# Designing a minibinder against S-adenosyl-L-homocysteine hydrolase

Target sequence: MLSATPAAAQTEVESATQLRRLDMMLMVTSLRCRFGSDNFQAGYEAFKRRHAATLRTAAEQALADMTRRMGRKSAIHAFDRLSTGMANSYGLGHPQLGCAELKQAAEHLLTIDGRPALVAAANSLLDGGDGATLLAQR

Starting binder sequence: NEDELFFFDYFLKYLKLRSEFLGEESEEEIDLDEIEEISEIDDEEEFLEKIREFFRKNKDVIRRLYEEELEEEDDGSSSFLVEVLRKILLFIE

The target is S-adenosyl-L-homocysteine hydrolase from Sphingomonadales, possibly just one domain of it, and the minibinder has 93 residues. Every structure and binding effect described here is computed, and none is measured.

The site is mostly helical. One stretch of the target offers nonpolar Met24, Met27, Val28 and Leu31, flanked by Arg20, Arg32, Arg34 and the loop residue Phe35. Another runs from Lys73 to Leu92 and mixes charged, polar and nonpolar side chains. Below, target residues are labelled as such, and all others belong to the binder.

## Round 1

Together, p.Asp9Ala + p.Phe21Glu + p.Ser39Leu are predicted to strengthen binding, and the result becomes the current lead. The starting design has no reliable placement, so there are no earlier contacts to compare.

In helix 1, Ala9 now rests against target Leu31, while Glu21 forms a salt bridge with target Arg20 and lies against target Phe79. Leu39, in helix 2, hydrogen-bonds to target Arg34 through backbone. Removing a charge beside leucine and adding one opposite arginine both make chemical sense, but their contributions cannot be separated.

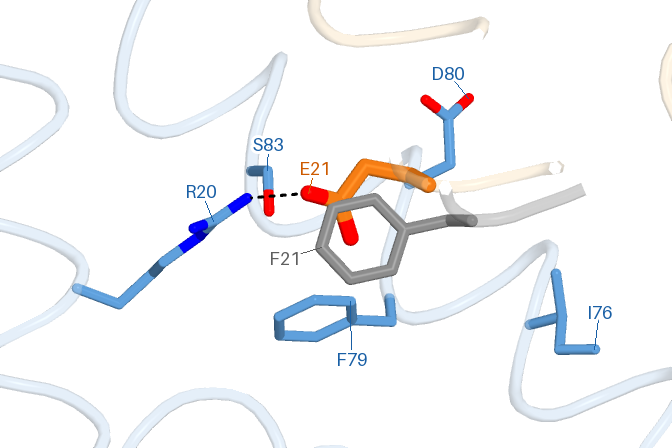
The p.Phe21Glu change, old side chain in gray and new in orange, with target Arg20, Ile76, Phe79, Asp80 and Ser83 in blue. Here and below, any dashes link polar atoms that lie close in one sampled model; only those that persist from model to model count as bonds in the text.

## Round 2

The pair p.Tyr14Met + p.Glu73Ser is predicted to strengthen binding and is carried forward. In helix 1, Tyr14 packs against target Thr84, whereas flexible Met14 also reaches target Ala87. Loop position 73 makes no lasting contact either way, but neighboring Glu72 gains a hydrogen bond to target His77. Either change could be responsible.

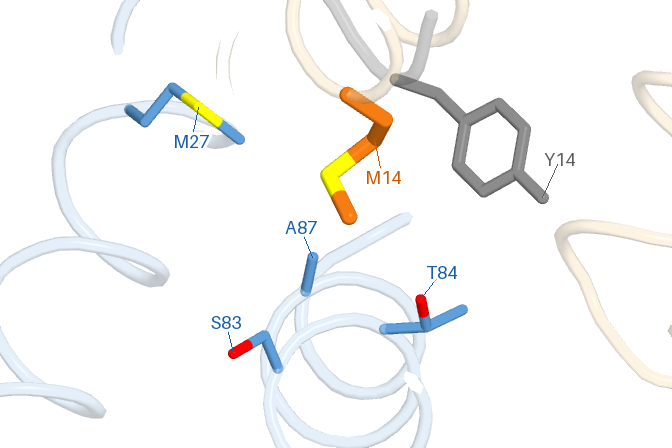
The p.Tyr14Met change with target Met27, Ser83, Thr84 and Ala87.

## Round 3

With p.Met14Leu + p.Glu25Asp, predicted binding is essentially unchanged, so the current lead stays. Leu14 only grazes target Met27 and Ala87, giving up methionine's closer packing. In the loop, Asp25 preserves glutamate's salt bridge to target Arg72 and contact with target Ile76. Arg18 also settles against target Asp80, perhaps offsetting the looser fit.

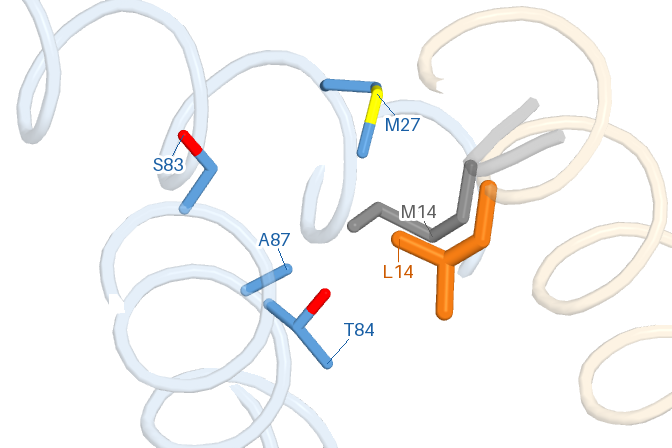
The p.Met14Leu change with target Met27, Ser83, Thr84 and Ala87.

## Round 4

On its own, p.Phe6Leu is predicted to weaken binding and is dropped. Phe6, in helix 1, lies across target Val28, Leu31 and Arg32. Leucine keeps Leu31 and Arg32 and touches target Gly91, but loses Val28. The broad aromatic ring probably covers this patch better than a smaller, branched side chain.

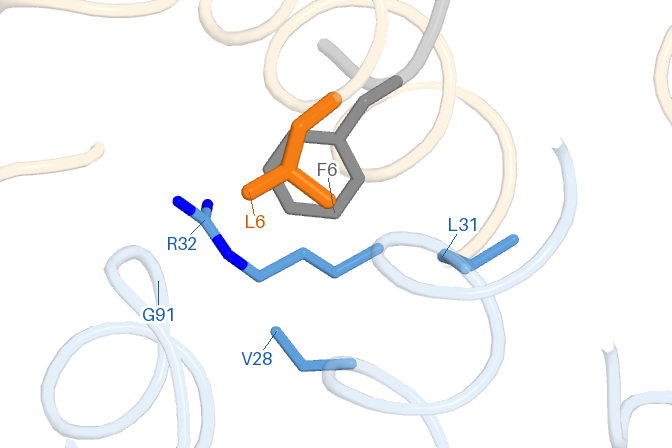
The p.Phe6Leu change with target Val28, Leu31, Arg32 and Gly91.

## Round 5

The combination p.Lys13Leu + p.Glu21Lys is predicted to weaken binding sharply and is discarded. Lys13, in helix 1, packs against target Leu31 and pairs with target Glu45, while Leu13 contacts target Met27 instead. Lys21 loses the salt bridge to target Arg20, and Lys16 now sits near the like-charged target Lys48. Reversing the charge opposite an arginine is a plausible cause, though it is not tested alone.

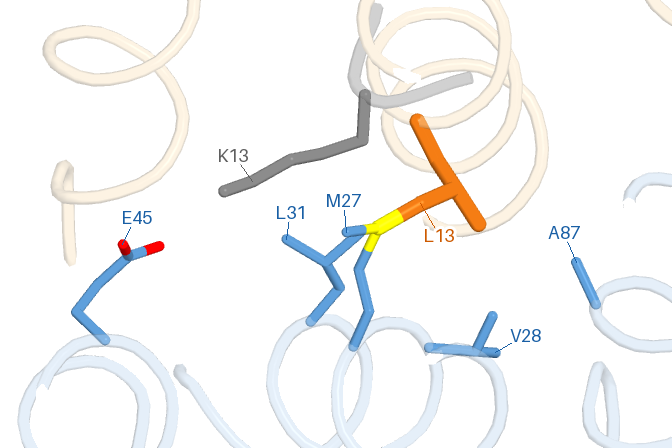
The p.Lys13Leu change with target Met27, Val28, Leu31, Glu45 and Ala87.

## Round 6

Introducing p.Leu81Asn is predicted to weaken binding, so leucine stays. Leu81, in helix 4, merely brushes target Thr84 and Asn88. Asparagine packs against and hydrogen-bonds to Thr84, and Met14 gains contact with target Met24 and Met27. These gains do not explain the outcome, though a polar amide may pay a price for leaving water.

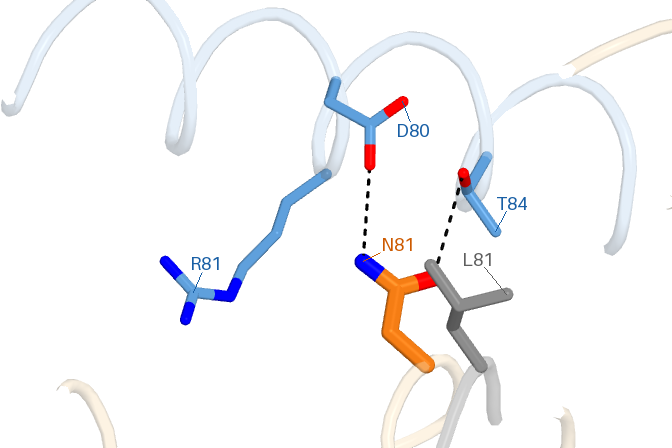
The p.Leu81Asn change, with the old binder laid onto the new pose, beside target Asp80, Arg81 and Thr84.

## Round 7

At the same position, p.Leu81Phe is also predicted to weaken binding and is set aside. The ring touches target Thr84 and Asn88 as lightly as leucine does, so extra bulk buys no packing. Elsewhere, Asp3 pairs with target Arg32 and Arg18 meets target Asp80. The contacts leave the decline unexplained.

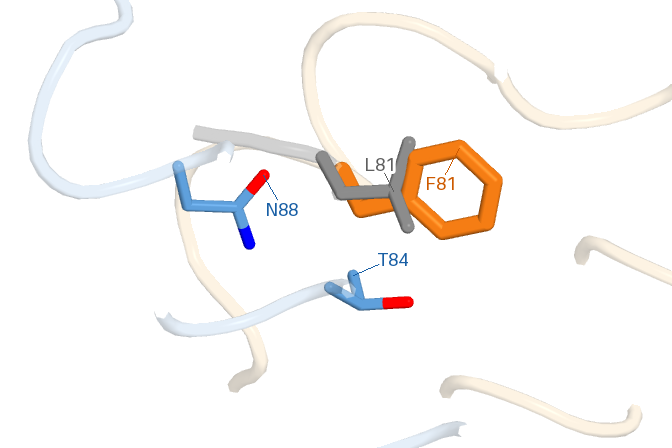
The p.Leu81Phe change with target Thr84 and Asn88.

## Round 8

Combining p.Lys13Tyr + p.Met14Tyr + p.Glu25Ser is predicted to weaken binding greatly, and none is kept. Tyr13 packs against target Met27 and Leu31 but loses lysine's salt bridge. Tyr14 gives up methionine's hold on target Thr84 and Ala87, and Ser25 loses target Arg72 and Ile76. Adjacent tyrosines may crowd the interface, but shortening and neutralizing position 25 could matter too.

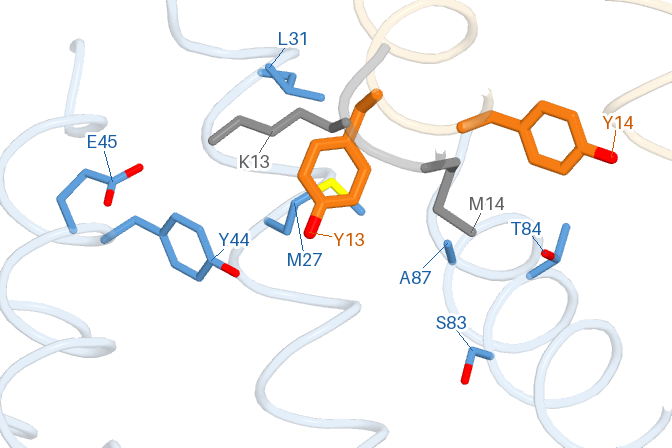
The p.Lys13Tyr and p.Met14Tyr changes with target Met27, Leu31, Tyr44, Glu45, Ser83, Thr84 and Ala87.

## Round 9

The changes p.Asp3Glu + p.Arg52Lys are predicted to strengthen binding, giving a new current lead. Both preserve charge, in helices 1 and 3 respectively, and neither position steadily touches the target before or after. The only new encounter puts Arg18 near target Arg81, which should be repulsive. Contacts therefore cannot account for the gain.

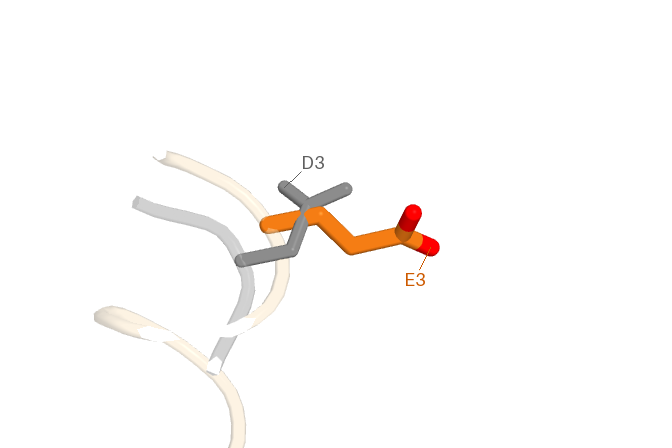
The p.Asp3Glu change, with no target residue close enough to be drawn.

## Round 10

Predicted binding holds level with p.Glu72Ser + p.Leu81Tyr, and the pair is not adopted. In helix 3, Ser72 loses glutamate's hydrogen bond to target His77 and its packing and salt bridge with target Arg81. Tyr81, however, packs against target Asn88, which leucine only skims. Glu21 gains a hydrogen bond to target Ser83, while Glu44 leaves target Phe35. Gains and losses may cancel.

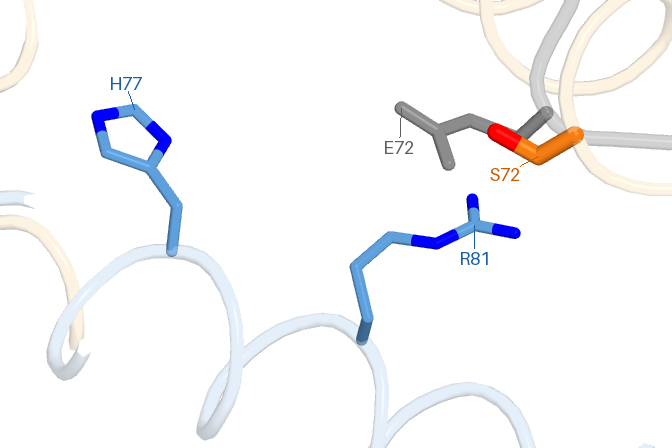
The p.Glu72Ser change with target His77 and Arg81.

## Round 11

Taken together, p.Glu21Phe + p.Ile62Val + p.Glu67Gln are predicted to weaken binding and are left behind. Phe21 exchanges the salt bridge with target Arg20 for packing against target Leu63 and Phe79. Positions 62 and 67, in helix 3, stay clear of the target. As in rounds 1 and 5, the design with Glu21 fares better, suggesting that the charge pair matters, although other changes always accompany it.

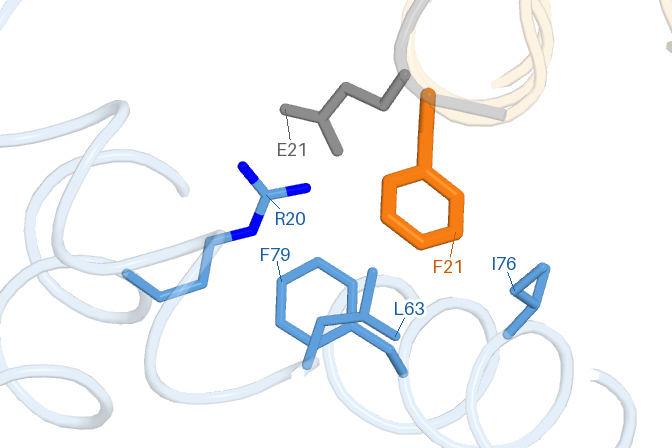
The p.Glu21Phe change with target Arg20, Leu63, Ile76 and Phe79.

## Round 12

The single change p.Arg18Lys is predicted to strengthen binding and joins the current lead. In helix 1, both side chains form a salt bridge with target Asp80 and sit near target Arg81. Lysine gives up packing against Asp80 but adds a hydrogen bond to target Thr84. Its compact amino group probably suits this polar spot better than arginine's broad, flat tip.

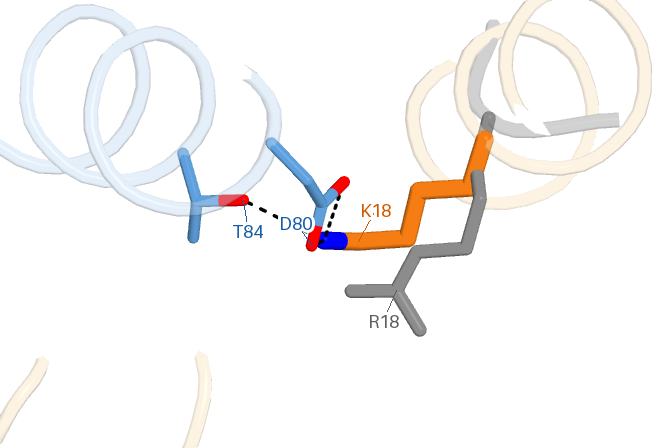
The p.Arg18Lys change with target Asp80 and Thr84.

## Round 13

Next, p.Lys13Ala + p.Phe55Leu are predicted to strengthen binding, and both are retained. Ala13 just grazes target Leu31, surrendering lysine's packing against target Met27 and Leu31 and its salt bridge to target Glu45. Position 55, in helix 3, stays off the interface.

Lys18 now packs against target Thr84 and Glu21 against target Phe79, although Lys16 nears target Lys48. A small residue at 13 may let the helix seat better, consistent with rounds 5 and 8, but Leu55 could also contribute.

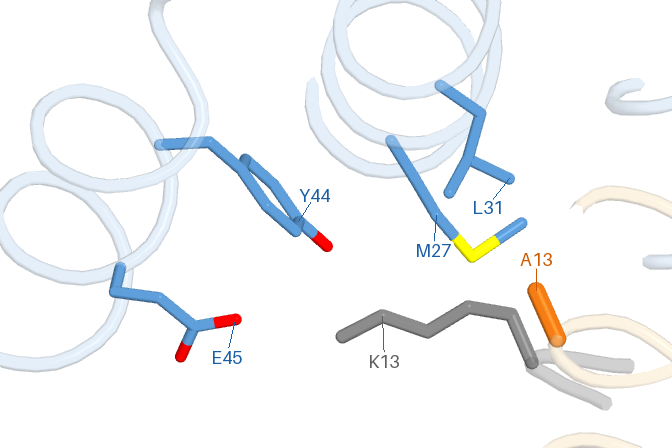
The p.Lys13Ala change with target Met27, Leu31, Tyr44 and Glu45.

## Round 14

With p.Leu17Gln + p.Glu68Arg, binding is predicted to weaken steeply, and the current lead stands. Gln17, in helix 1, keeps leucine's contact with target Met24 and adds a hydrogen bond to target Asp23. Arg68, in helix 3, reaches target His77, where glutamate makes no steady contact.

However, the binder shifts. Tyr10 loses its hydrogen bonds to target Ala87 and Asn88, and Glu21 approaches the like-charged target Asp23. Either change may be drawing the binder away from a better placement.

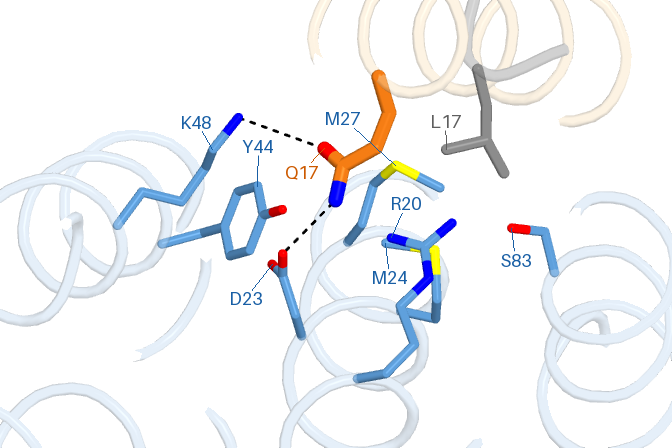
The p.Leu17Gln change with target Arg20, Asp23, Met24, Met27, Tyr44, Lys48 and Ser83.

## Round 15

The pair p.Glu2Lys + p.Asp75Glu makes no appreciable difference to predicted binding and is not kept. At the start of helix 1, Lys2 reaches the backbone of target Phe35 with a hydrogen bond that glutamate lacks. Loop position 75 remains out of contact. Meanwhile Lys18 loses packing against target Thr84, and Leu22 against target Asp80, possibly cancelling the benefit.

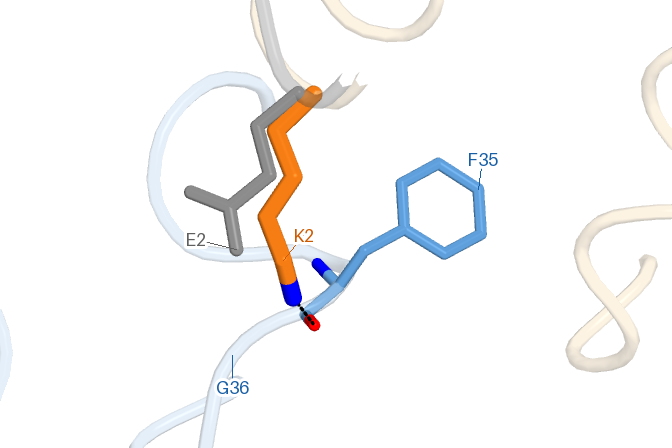
The p.Glu2Lys change with target Phe35 and Gly36.

## Round 16

After p.Glu27Gly + p.Glu40Lys, predicted binding is much the same, so neither is adopted. Loop position 27 has no steady partner, and position 40, in helix 2, only brushes target Arg34 with either charge. Such glancing contact may explain why the reversal is tolerated. Elsewhere, Glu21 gains packing against target Asp80 while Glu25 loses target Ile76.

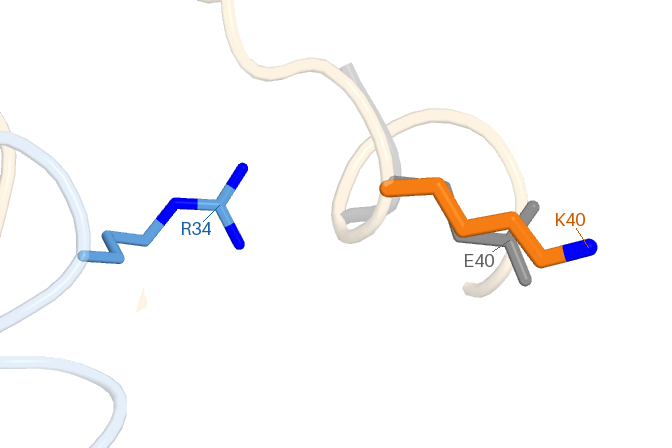
The p.Glu40Lys change with target Arg34.

## Round 17

The change p.Ser78Lys leaves predicted binding about where it is, and serine stays. Neither side chain at this loop position engages the target, so the added charge has no evident partner. Lys18 loses its packing against target Thr84, apparently at little cost.

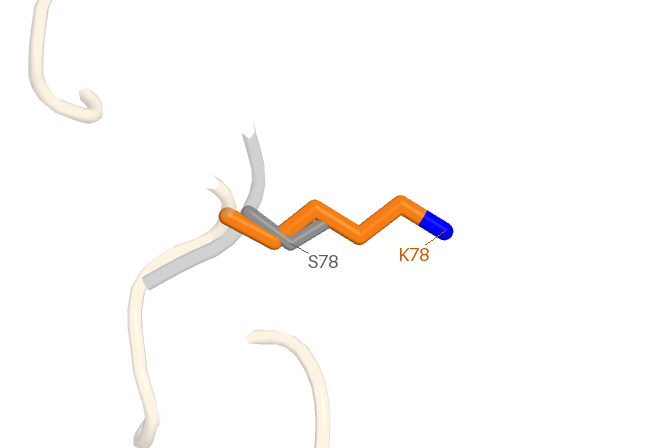
The p.Ser78Lys change, with no target residue close enough to be drawn.

## The final design

The best design comes from round 13 and carries the changes from rounds 1, 2, 9, 12 and 13. It is predicted to bind far more strongly than the start, with a confidently modelled interface.

Final binder sequence: NEEELFFFAYFLAMLKLKSEELGEESEEEIDLDEIEEILEIDDEEEFLEKIKEFLRKNKDVIRRLYEEELEESDDGSSSFLVEVLRKILLFIE

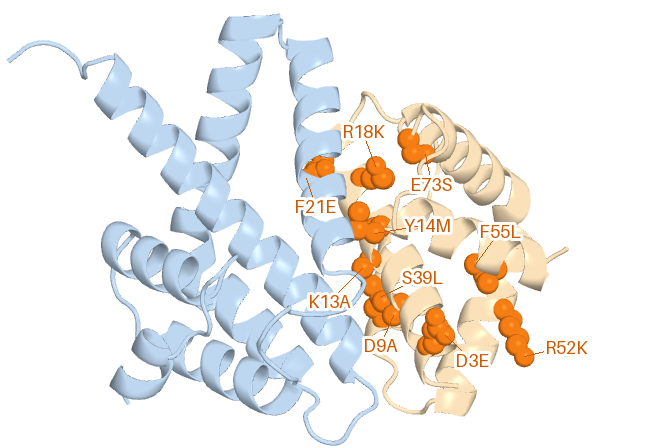
The final complex, target in pale blue and binder in pale orange, with side chains that differ from the start as orange spheres.

## What this target wants

The predictions favor a largely nonpolar face on helix 1: aromatic Phe6 over target Val28 and Leu31, small alanines at 9 and 13, methionine or leucine at 14, and Leu17 against target Met24. Tyr10, never varied, hydrogen-bonds to target Ala87 and Asn88. Farther along, they favor complementary charges, with Lys18 at target Asp80 and Thr84, and Glu21 opposite target Arg20.

Other modelled supports are Leu5, Glu44 and Phe47 around target Phe35, backbone hydrogen bonds from positions 39 and 41 to target Arg34, and Glu69 and Glu72 at target Arg81. Glu25 lies against target Ile76, while Phe80 and Leu81 meet target Asn88.

The clearest things to avoid, by prediction, are leucine at 6, arginine at 18, and asparagine or phenylalanine at 81. Combined changes also caution against bulky hydrophobic residues at 13, losing the acid at 21, and adding contacts that displace Tyr10.